# Editing a minibinder against a Spirochaetota STAS domain protein

The target is a STAS domain-containing protein from unclassified Spirochaetota, possibly just one domain of it.

Target sequence: MDKYRYISAVEIKRKGDVVIISLPKYFYIGNIAEIEGAWDKIINNEASVIGFDCDKLEFIDSSAIGTLVKFFNSSVKNNVGMYVFGLRSELQKIFDTTKINRVMSVISKEEFEERFLQ

Starting binder: SEEELAEKFFEELDKLRDEMLQRLEEEGASEEEHERVFRIAKKYQLKFVDKLEEGEIDDEAVEELIEEARRELSQ

Backbone model:
């Protein structure tokens, strides 16, 4: 029995045309399909902003980082603002090293809330 | 280049982690054993980042870090 599959549900919250996808504790090749499924439901469904809440996120791998880049490219094509927020400092180092923060907007939770959830 | 070294390291570490997770799932291993695998993978991601920032990374260093990760994951 795979206990991790029962714990690691992708949560989606919506406030108007702002959608928040809460990333699970581990975002890696083993659960990318679930997060892609959430993205596919949202990207064509009247979202103007999609935010990835990283509050729970403790580990990310190269496949998951590549998936975020894919989502960013999709967001540009669909005129949707994509943001990653609430990232822990140790994961910030990973993002800096892979230069993903040069590709997409990585901001604080406070900034995301001020700009989009007021 | 640093970008090529990073790509190589993260891809090899991910492959190693996945192999260990697959083995643990086949054995019916505990949640704690699965979490240990992610903890070690994260440890070595950060070790690589530190070496890269210090200018201490080349192909040999990448191979050494992967071997260290492999040994620790196999314990």
């Amino acid at each position: 029995m795979d206990k991790y599959r029962y714990i690691s549900a992708v949560e989606i919250k919506r406030k108007g045309d702002v959608v928040i996808i809460s990333l699970p504790k581990y975002f890696y090749i083993g659960n990318i399909a679930e997060i892609e499924g959430a993205w596919d439901k949202i990207i064509n469904n009247e979202a103007s902003v999609i935010g990835f809440d990283c509050d729970k996120l403790e580990f990310i791998d190269s496949s998951a980082i590549g998936t975020l880049v894919k989502f960013f490219n999709s967001s540009v094509k669909n005129n949707v603002g994509m943001y990653v927020f609430g990232l822990r400092s140790e994961l910030q180092k990973i993002f800096d090293t892979t230069k993903i923060n040069r590709v997409m907007s990585v901001i604080s939770k406070e900034e995301f809330e001020e700009r989009f959830l007021q | 280049s640093e970008e090529e070294l990073a790509e190589k390291f993260f891809e090899e570490l991910d492959k190693l982690r996945d192999e260990m997770l697959q083995r643990l799932e086949e054995e019916g291993a505990s949640e704690e054993e699965h979490e240990r695998v992610f903890r070690i993978a994260k440890k070595y991601q950060l070790k690589f980042v530190d070496k890269l920032e210090e200018g201490e990374i080349d192909d040999e260093a990448v191979e050494e870090l992967i071997e260290e990760a492999r040994r620790e994951l196999s314990q």

Nothing here has been tested at the bench: every structure and every effect on binding is a model's prediction.

## Phe10Leu and Glu25Asp

The starting binder is our first reference, and both edits fall in its first helix. Phe10 grazes the target's Ser62 and Thr98, while Glu25 sits near a like charge, the target's Asp2. Do these edits improve recognition of the target?

No, recognition is predicted to worsen. Leu10 keeps the same light contacts and Asp25 stays clear of the target. Elsewhere, the binder's Glu35 gains a hydrogen bond to target Tyr26, but its Lys42 loses one to the backbone of target Glu58. These shifts offer no clear explanation.

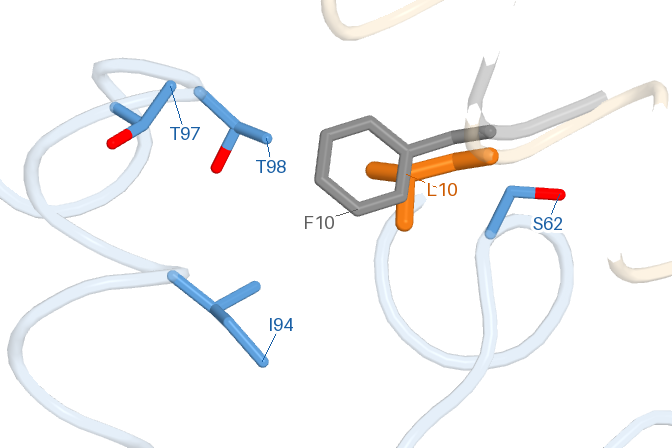
Phe10Leu beside target Ser62, Ile94, Thr97 and Thr98, with the old side chain in gray, the new one in orange and target residues in blue. In every panel, a dashed line is a polar contact in that particular model; the discussion ignores those that don't recur across predictions.

## Glu35Val and Phe38Val

In the binder's second helix, Glu35 forms a salt bridge with the target's Lys25, and Phe38 nestles against its Tyr26, Tyr28 and Phe59. Is a pair of valines a gain in affinity?

No, predicted affinity falls sharply, and the model cannot place the binder reliably. Valine has neither the charge to pair with lysine nor the reach to span an aromatic patch, so either edit could be responsible.

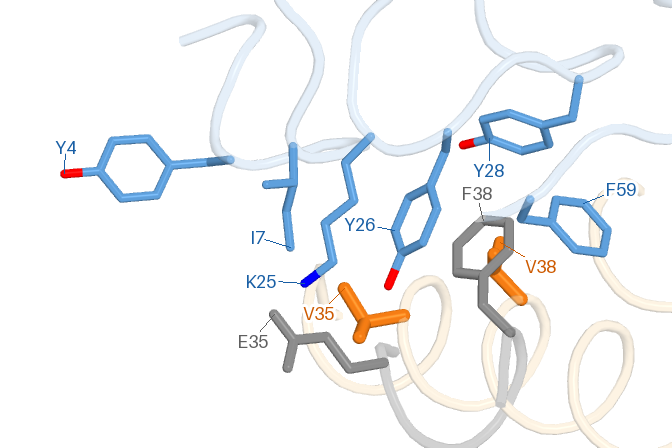
Glu35Val and Phe38Val with target Lys25, Tyr26, Tyr28 and Phe59.

## Arg17His and Gln45Arg

Arg17, in the first helix, lies against target Tyr28 and Phe59 and forms a salt bridge with Asp61. Gln45, in the second, touches target Phe59 and Ile94 and hydrogen-bonds to the Ile60 backbone. Might this variant bind more poorly?

Yes, much poorer binding is expected. His17 retains only Phe59. Arg45 keeps its neighbors and reaches Asp61, but the backbone hydrogen bond is gone. Glutamine's amide may fit that spot in a way the longer arginine cannot.

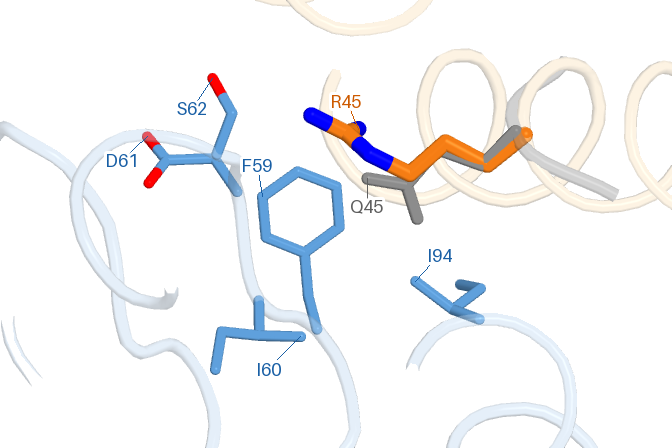
Gln45Arg among target Phe59, Ile60, Asp61 and Ile94.

## Glu31Phe and Glu35Phe

The binder's Glu31, early in the second helix, has no lasting contact with the target, while Glu35 pairs with target Lys25. Which way does binding move when both become phenylalanine?

Steeply downward, in the prediction. The new rings do find partners, Phe31 at target Tyr4 and Phe35 at target Tyr26, but the salt bridge disappears. Extra aromatic contact seems a poor trade for these acidic side chains.

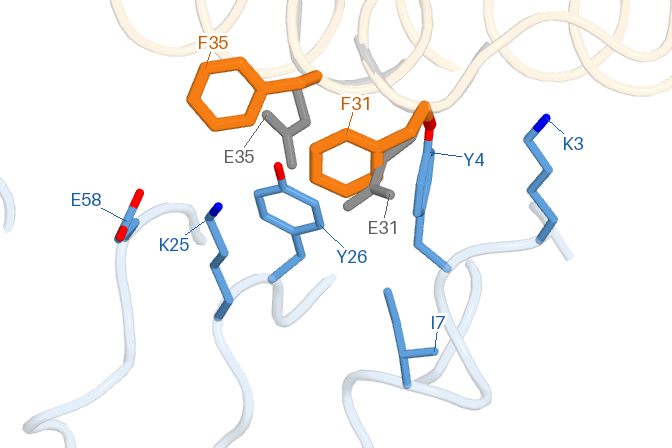
Glu31Phe and Glu35Phe near target Tyr4, Lys25 and Tyr26.

## His34Arg and Phe38His

The binder's His34 rests on target Tyr4, one helical turn from where Phe38 meets the target's aromatic patch. Do these edits confer better recognition?

No, computed recognition is far worse, with no dependable binding arrangement. Histidine keeps a ring at position 38, but a smaller, more polar one that probably suits the patch less well. Arg34 may share the blame.

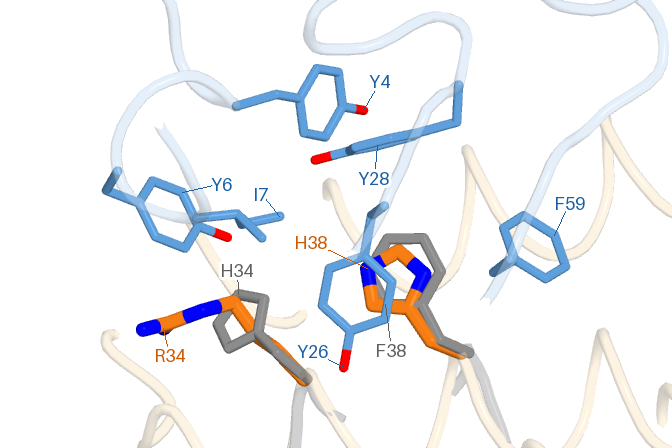
His34Arg and Phe38His with target Tyr4, Tyr26, Tyr28 and Phe59.

## Arg17Val and Glu35Trp

Both binder residues make salt bridges: Arg17 with target Asp61, alongside Tyr28 and Phe59, and Glu35 with target Lys25. Does swapping them for hydrophobic residues raise affinity?

No, modelled affinity drops. Trp35 leans on target Tyr26, but Val17 has no steady partner, probably because it is too short. Both salt bridges are lost, and little replaces them.

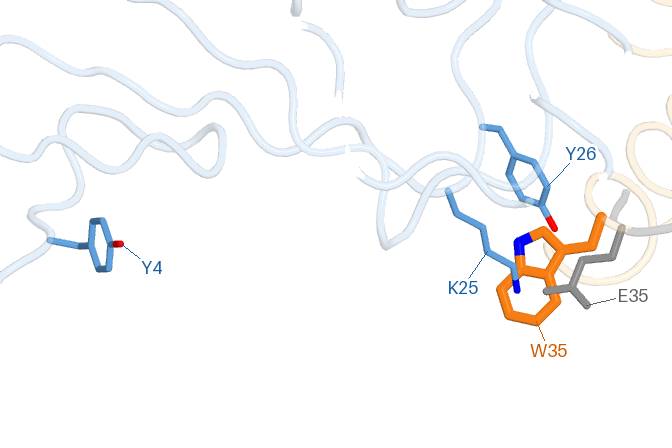
Glu35Trp beside target Tyr4, Lys25 and Tyr26.

## Phe10Gln and Ser30Ile

The binder's Phe10 lightly touches target Ser62 and Thr98, and Ser30 sits in the loop between the first two helices, without a regular partner. Should we expect poorer binding?

Yes, predicted binding weakens. Gln10 brushes only Ser62, and Ile30 just reaches target Lys3. With leucine and glutamine both appearing in weaker designs, the ring at position 10 may matter more than its light contacts suggest.

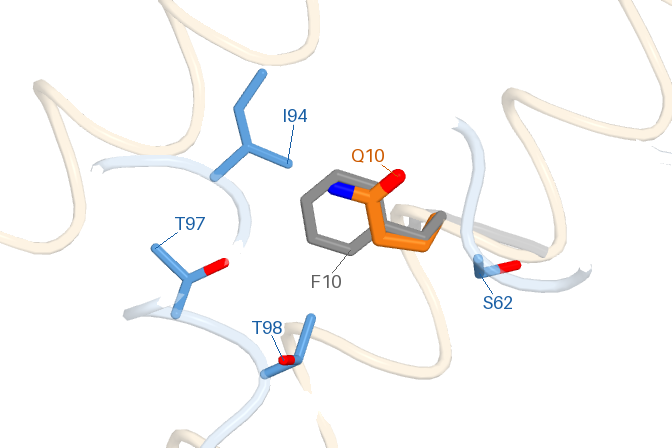
Phe10Gln with target Ser62, Ile94, Thr97 and Thr98.

## Arg17Glu and Lys42Trp

The binder's Arg17 pairs with target Asp61. Lys42, in the second helix, forms a salt bridge with target Glu90 and hydrogen-bonds to the Glu58 backbone. In which direction do these edits push binding?

Far downward, the model predicts, and it finds no convincing complex. Glu17 would put a negative charge next to Asp61, and tryptophan may be too bulky for the space at position 42.

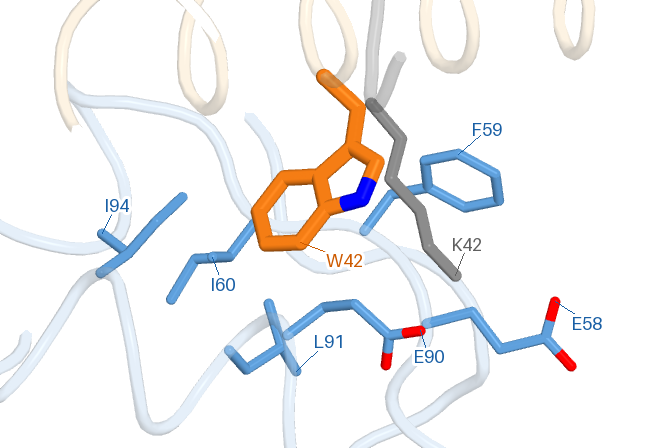
Lys42Trp amid target Glu58, Phe59, Glu90, Leu91 and Ile94.

## Leu21Ile and Gln45Gly

Leu21, in the binder's first helix, presses against target Tyr28. Gln45 lies between target Phe59 and Ile94, bonded to the Ile60 backbone. Is the target better recognized after these edits?

No, predicted recognition deteriorates badly. Neither new residue holds a contact. Isoleucine branches closer to the backbone and apparently misses Tyr28, while glycine removes the side chain altogether and may also destabilize the helix.

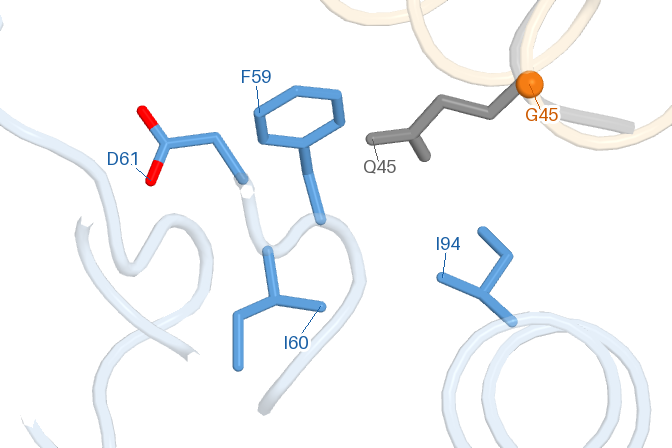
Gln45Gly beside target Phe59, Ile60, Asp61 and Ile94.

## Glu31Gln and Lys42Leu

The binder's Glu31 has no steady partner, whereas Lys42 engages target Glu90 and the Glu58 backbone. Does removing both charges bring a gain in affinity?

Yes, predicted affinity improves, and this design becomes the reference. Gln31 remains unengaged. Leu42 gives up the polar bonds and lightly touches target Glu58, Phe59, Glu90, Leu91 and Ile94, while the binder's Glu35 settles against target Tyr26. A medium-sized hydrophobic residue plausibly suits this partly greasy site, though Gln31 may contribute too.

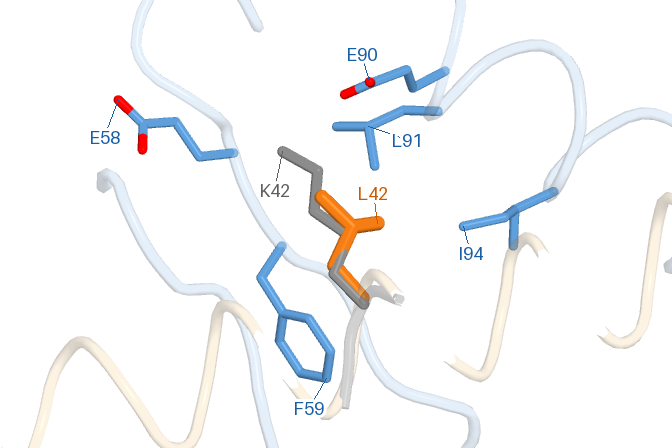
Lys42Leu among target Glu58, Phe59, Glu90, Leu91 and Ile94.

## Glu11Asp and Asp14Tyr

In the binder's first helix, Glu11 skims target Ser62. Asp14 hydrogen-bonds to that serine's side chain and backbone, while sitting against the like charge of target Asp61. Might this variant bind more poorly?

Yes, a large loss is expected, and the binder's placement becomes uncertain. Tyrosine would relieve the charge repulsion, but its big ring probably cannot reproduce aspartate's close hydrogen bonds.

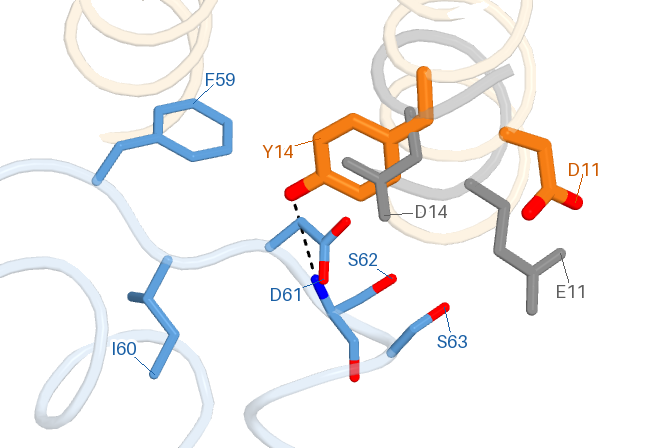
Glu11Asp and Asp14Tyr near target Asp61, Ser62 and Ser63.

## Ser30Pro and His34Phe

The binder's loop residue Ser30 makes no lasting contact, and His34 now touches target Tyr4 and Ile7. Which way does binding go?

Neither way: the prediction is about the same, so the reference stays. Pro30 is also unengaged, Phe34 shifts to target Tyr6, and the binder's Glu35 slips off target Tyr26. This edge of the interface seems able to trade one contact for another.

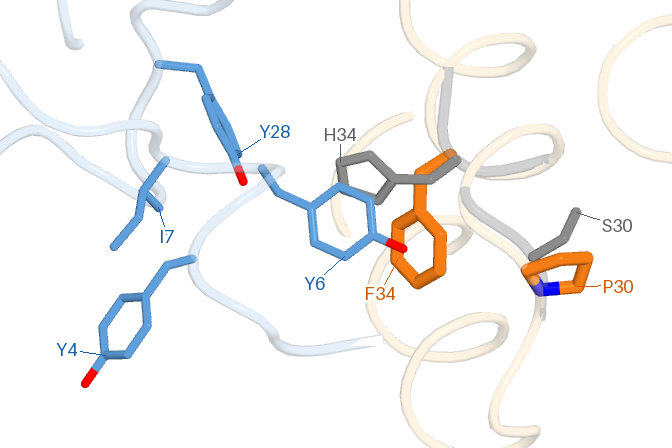
Ser30Pro and His34Phe with target Tyr4, Tyr6, Ile7 and Tyr28.

## Leu42His and Val49Trp

The binder's Leu42 sits loosely near target Phe59, Leu91 and Ile94. Two turns along, Val49 rests against target Thr97. Do these edits improve recognition?

No, modelled recognition is much worse, and no trustworthy complex emerges. Histidine puts a polar ring where leucine seemed comfortable, and tryptophan may be too large to fit against the target's helix.

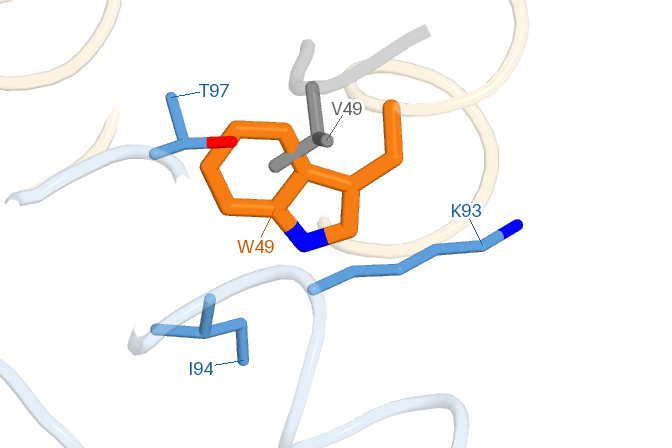
Val49Trp beside target Lys93, Ile94 and Thr97.

## Ala6Val and Asp18Asn

Ala6, near the start of the binder's first helix, has no regular contact, and Asp18 only grazes target Tyr28 and Ile29. Is this pair a gain in affinity?

Yes, computed affinity rises, giving a new reference that carries both edits. Val6 reaches target Thr97, and Asn18 keeps the same light touch. The binder's Phe10 also closes on target Thr98, and its Phe38 on target Tyr6. Added nonpolar contact may help, as may removing a charge beside hydrophobic residues.

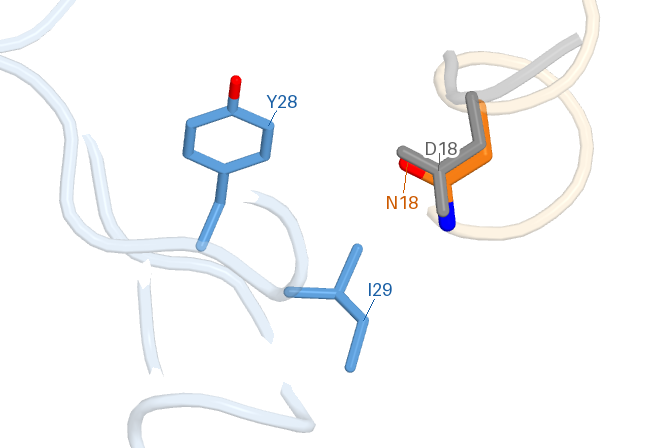
Asp18Asn next to target Tyr28 and Ile29.

## Val6Asn and Phe38Ile

The binder's Val6 now meets target Thr97, and Phe38 contacts target Tyr6, Tyr26, Tyr28 and Phe59. Would we expect this variant to bind more poorly?

Yes, predicted binding is far poorer, and the model cannot settle on a placement. Isoleucine is hydrophobic but lacks a flat ring, which suggests that shape matters at position 38. The polar Asn6 could add to the loss.

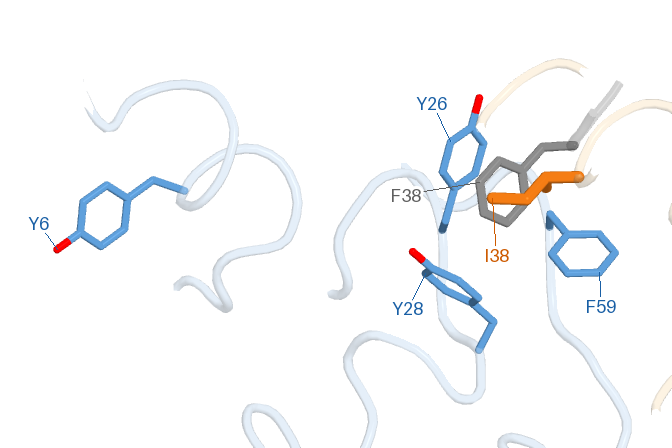
Phe38Ile with target Tyr6, Tyr26, Tyr28 and Phe59.

## Asp14Gly and Val49Ala

The binder's Asp14 hydrogen-bonds to target Ser62, and Val49 lies on target Thr97. Where does binding head when both shrink?

Downward, by the model's estimate. Gly14 loses its contacts, while Ala49 keeps Thr97 and adds target Lys93. The binder's Asp50 gains a salt bridge with Lys93, but its Val6, Phe38 and Gln45 each lose a contact. The missing bonds to Ser62 are a likely cost, apparently outweighing any relief from repulsion by target Asp61.

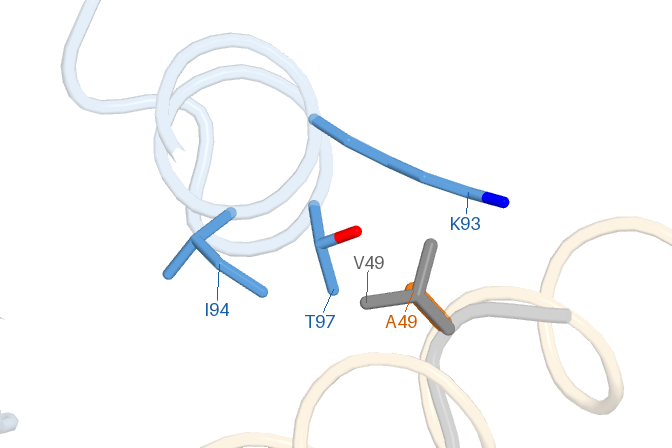
Val49Ala near target Lys93, Ile94 and Thr97.

## Phe38Asn and Leu52Thr

The binder's Phe38 spans the target's aromatic patch, while Leu52, further along the same helix, brushes target Thr97. Do these more polar residues improve recognition?

No, predicted recognition falls a long way. Thr52 still brushes Thr97, but Asn38 keeps only Tyr26 and Phe59, letting go of Tyr6 and Tyr28. The backbone of the binder's Ala29 also loses a hydrogen bond to target Tyr4. A small amide probably cannot cover the patch as phenylalanine does.

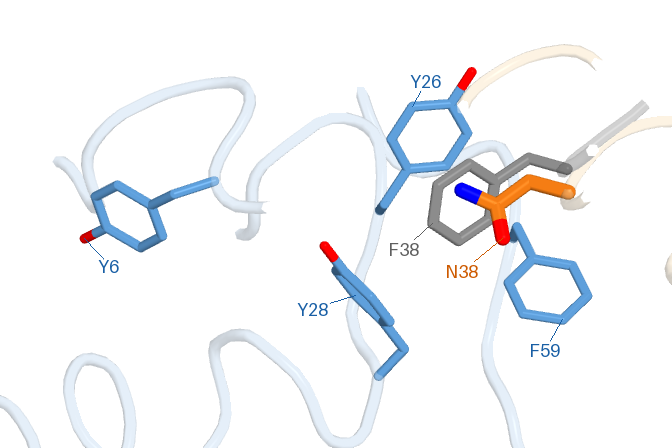
Phe38Asn among target Tyr6, Tyr26, Tyr28 and Phe59.

## Arg17Leu and Glu35Asp

The binder's Arg17 touches target Tyr28 and Phe59 and pairs with Asp61. In this reference, Glu35 rests on target Tyr26 without its earlier salt bridge. Do these edits bring a gain in affinity?

Yes, affinity is predicted to improve, and both edits are kept. Leu17 contacts only Phe59, and the binder sheds some contacts with target Tyr4 and Tyr6. Asp35, however, forms a salt bridge with target Lys25 and both touches and hydrogen-bonds to Tyr26. The shorter acid may be better positioned, and the Arg17 salt bridge appears dispensable in this pairing.

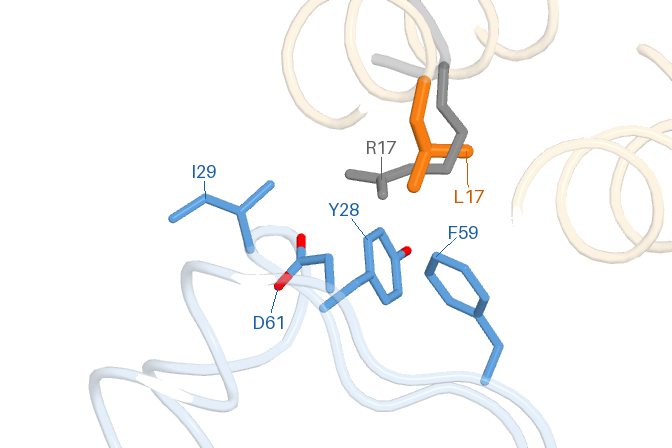
Arg17Leu with target Tyr28, Ile29, Phe59 and Asp61.

## What this target wants from a binder

The best design overall carries Ala6Val, Arg17Leu, Asp18Asn, Glu31Gln, Glu35Asp and Lys42Leu. It is predicted to bind far better than the starting binder, with a confidently modelled interface.

Final binder: SEEELVEKFFEELDKLLNEMLQRLEEEGASQEEHDRVFRIALKYQLKFVDKLEEGEIDDEAVEELIEEARRELSQ

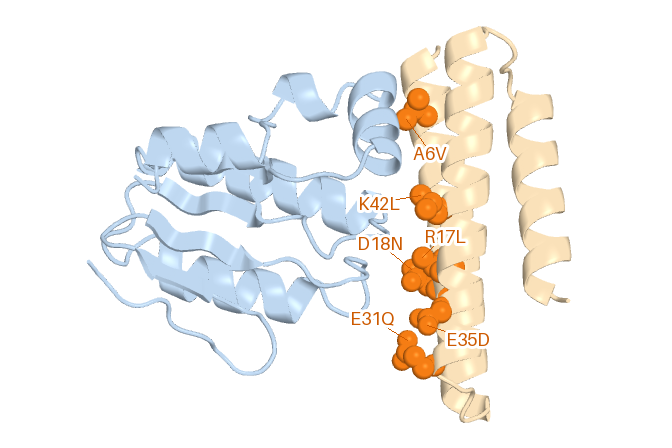
The whole final complex, with the target in pale blue, the binder in pale orange and the side chains that differ from the start as orange spheres.

Because edits always came in pairs, each position's preference is an inference. The predictions most consistently favor phenylalanine at binder position 38, against the target's Tyr26, Tyr28 and Phe59; every design replacing it fares far worse. Around that patch they favor the binder's Leu17 and Ala41 on Phe59, Leu21 on Tyr28, and a medium-sized hydrophobic residue such as leucine at position 42.

They also favor compact, well-placed polar groups: the binder's Asp14 bonding to target Ser62 and Ser63, Gln45 to the Ile60 backbone, and Asp35 to Lys25 and Tyr26. Neutral amides accompany predicted gains at binder positions 18 and 31.

Along the target helix running from Glu90 to Thr98, the favored design places nonpolar Val6, Phe10, Leu46, Val49 and Leu52. Its Asp50 pairs with target Lys93, and its Glu53 hydrogen-bonds to Thr97.

The predictions argue against bulky aromatics at binder positions 14, 35, 42 and 49, glycine at 14 or 45, and a new negative charge at 17, beside target Asp61. A salt bridge alone is no reason to keep a residue: those at binder positions 17 and 42 both give way to leucine in designs predicted to bind better.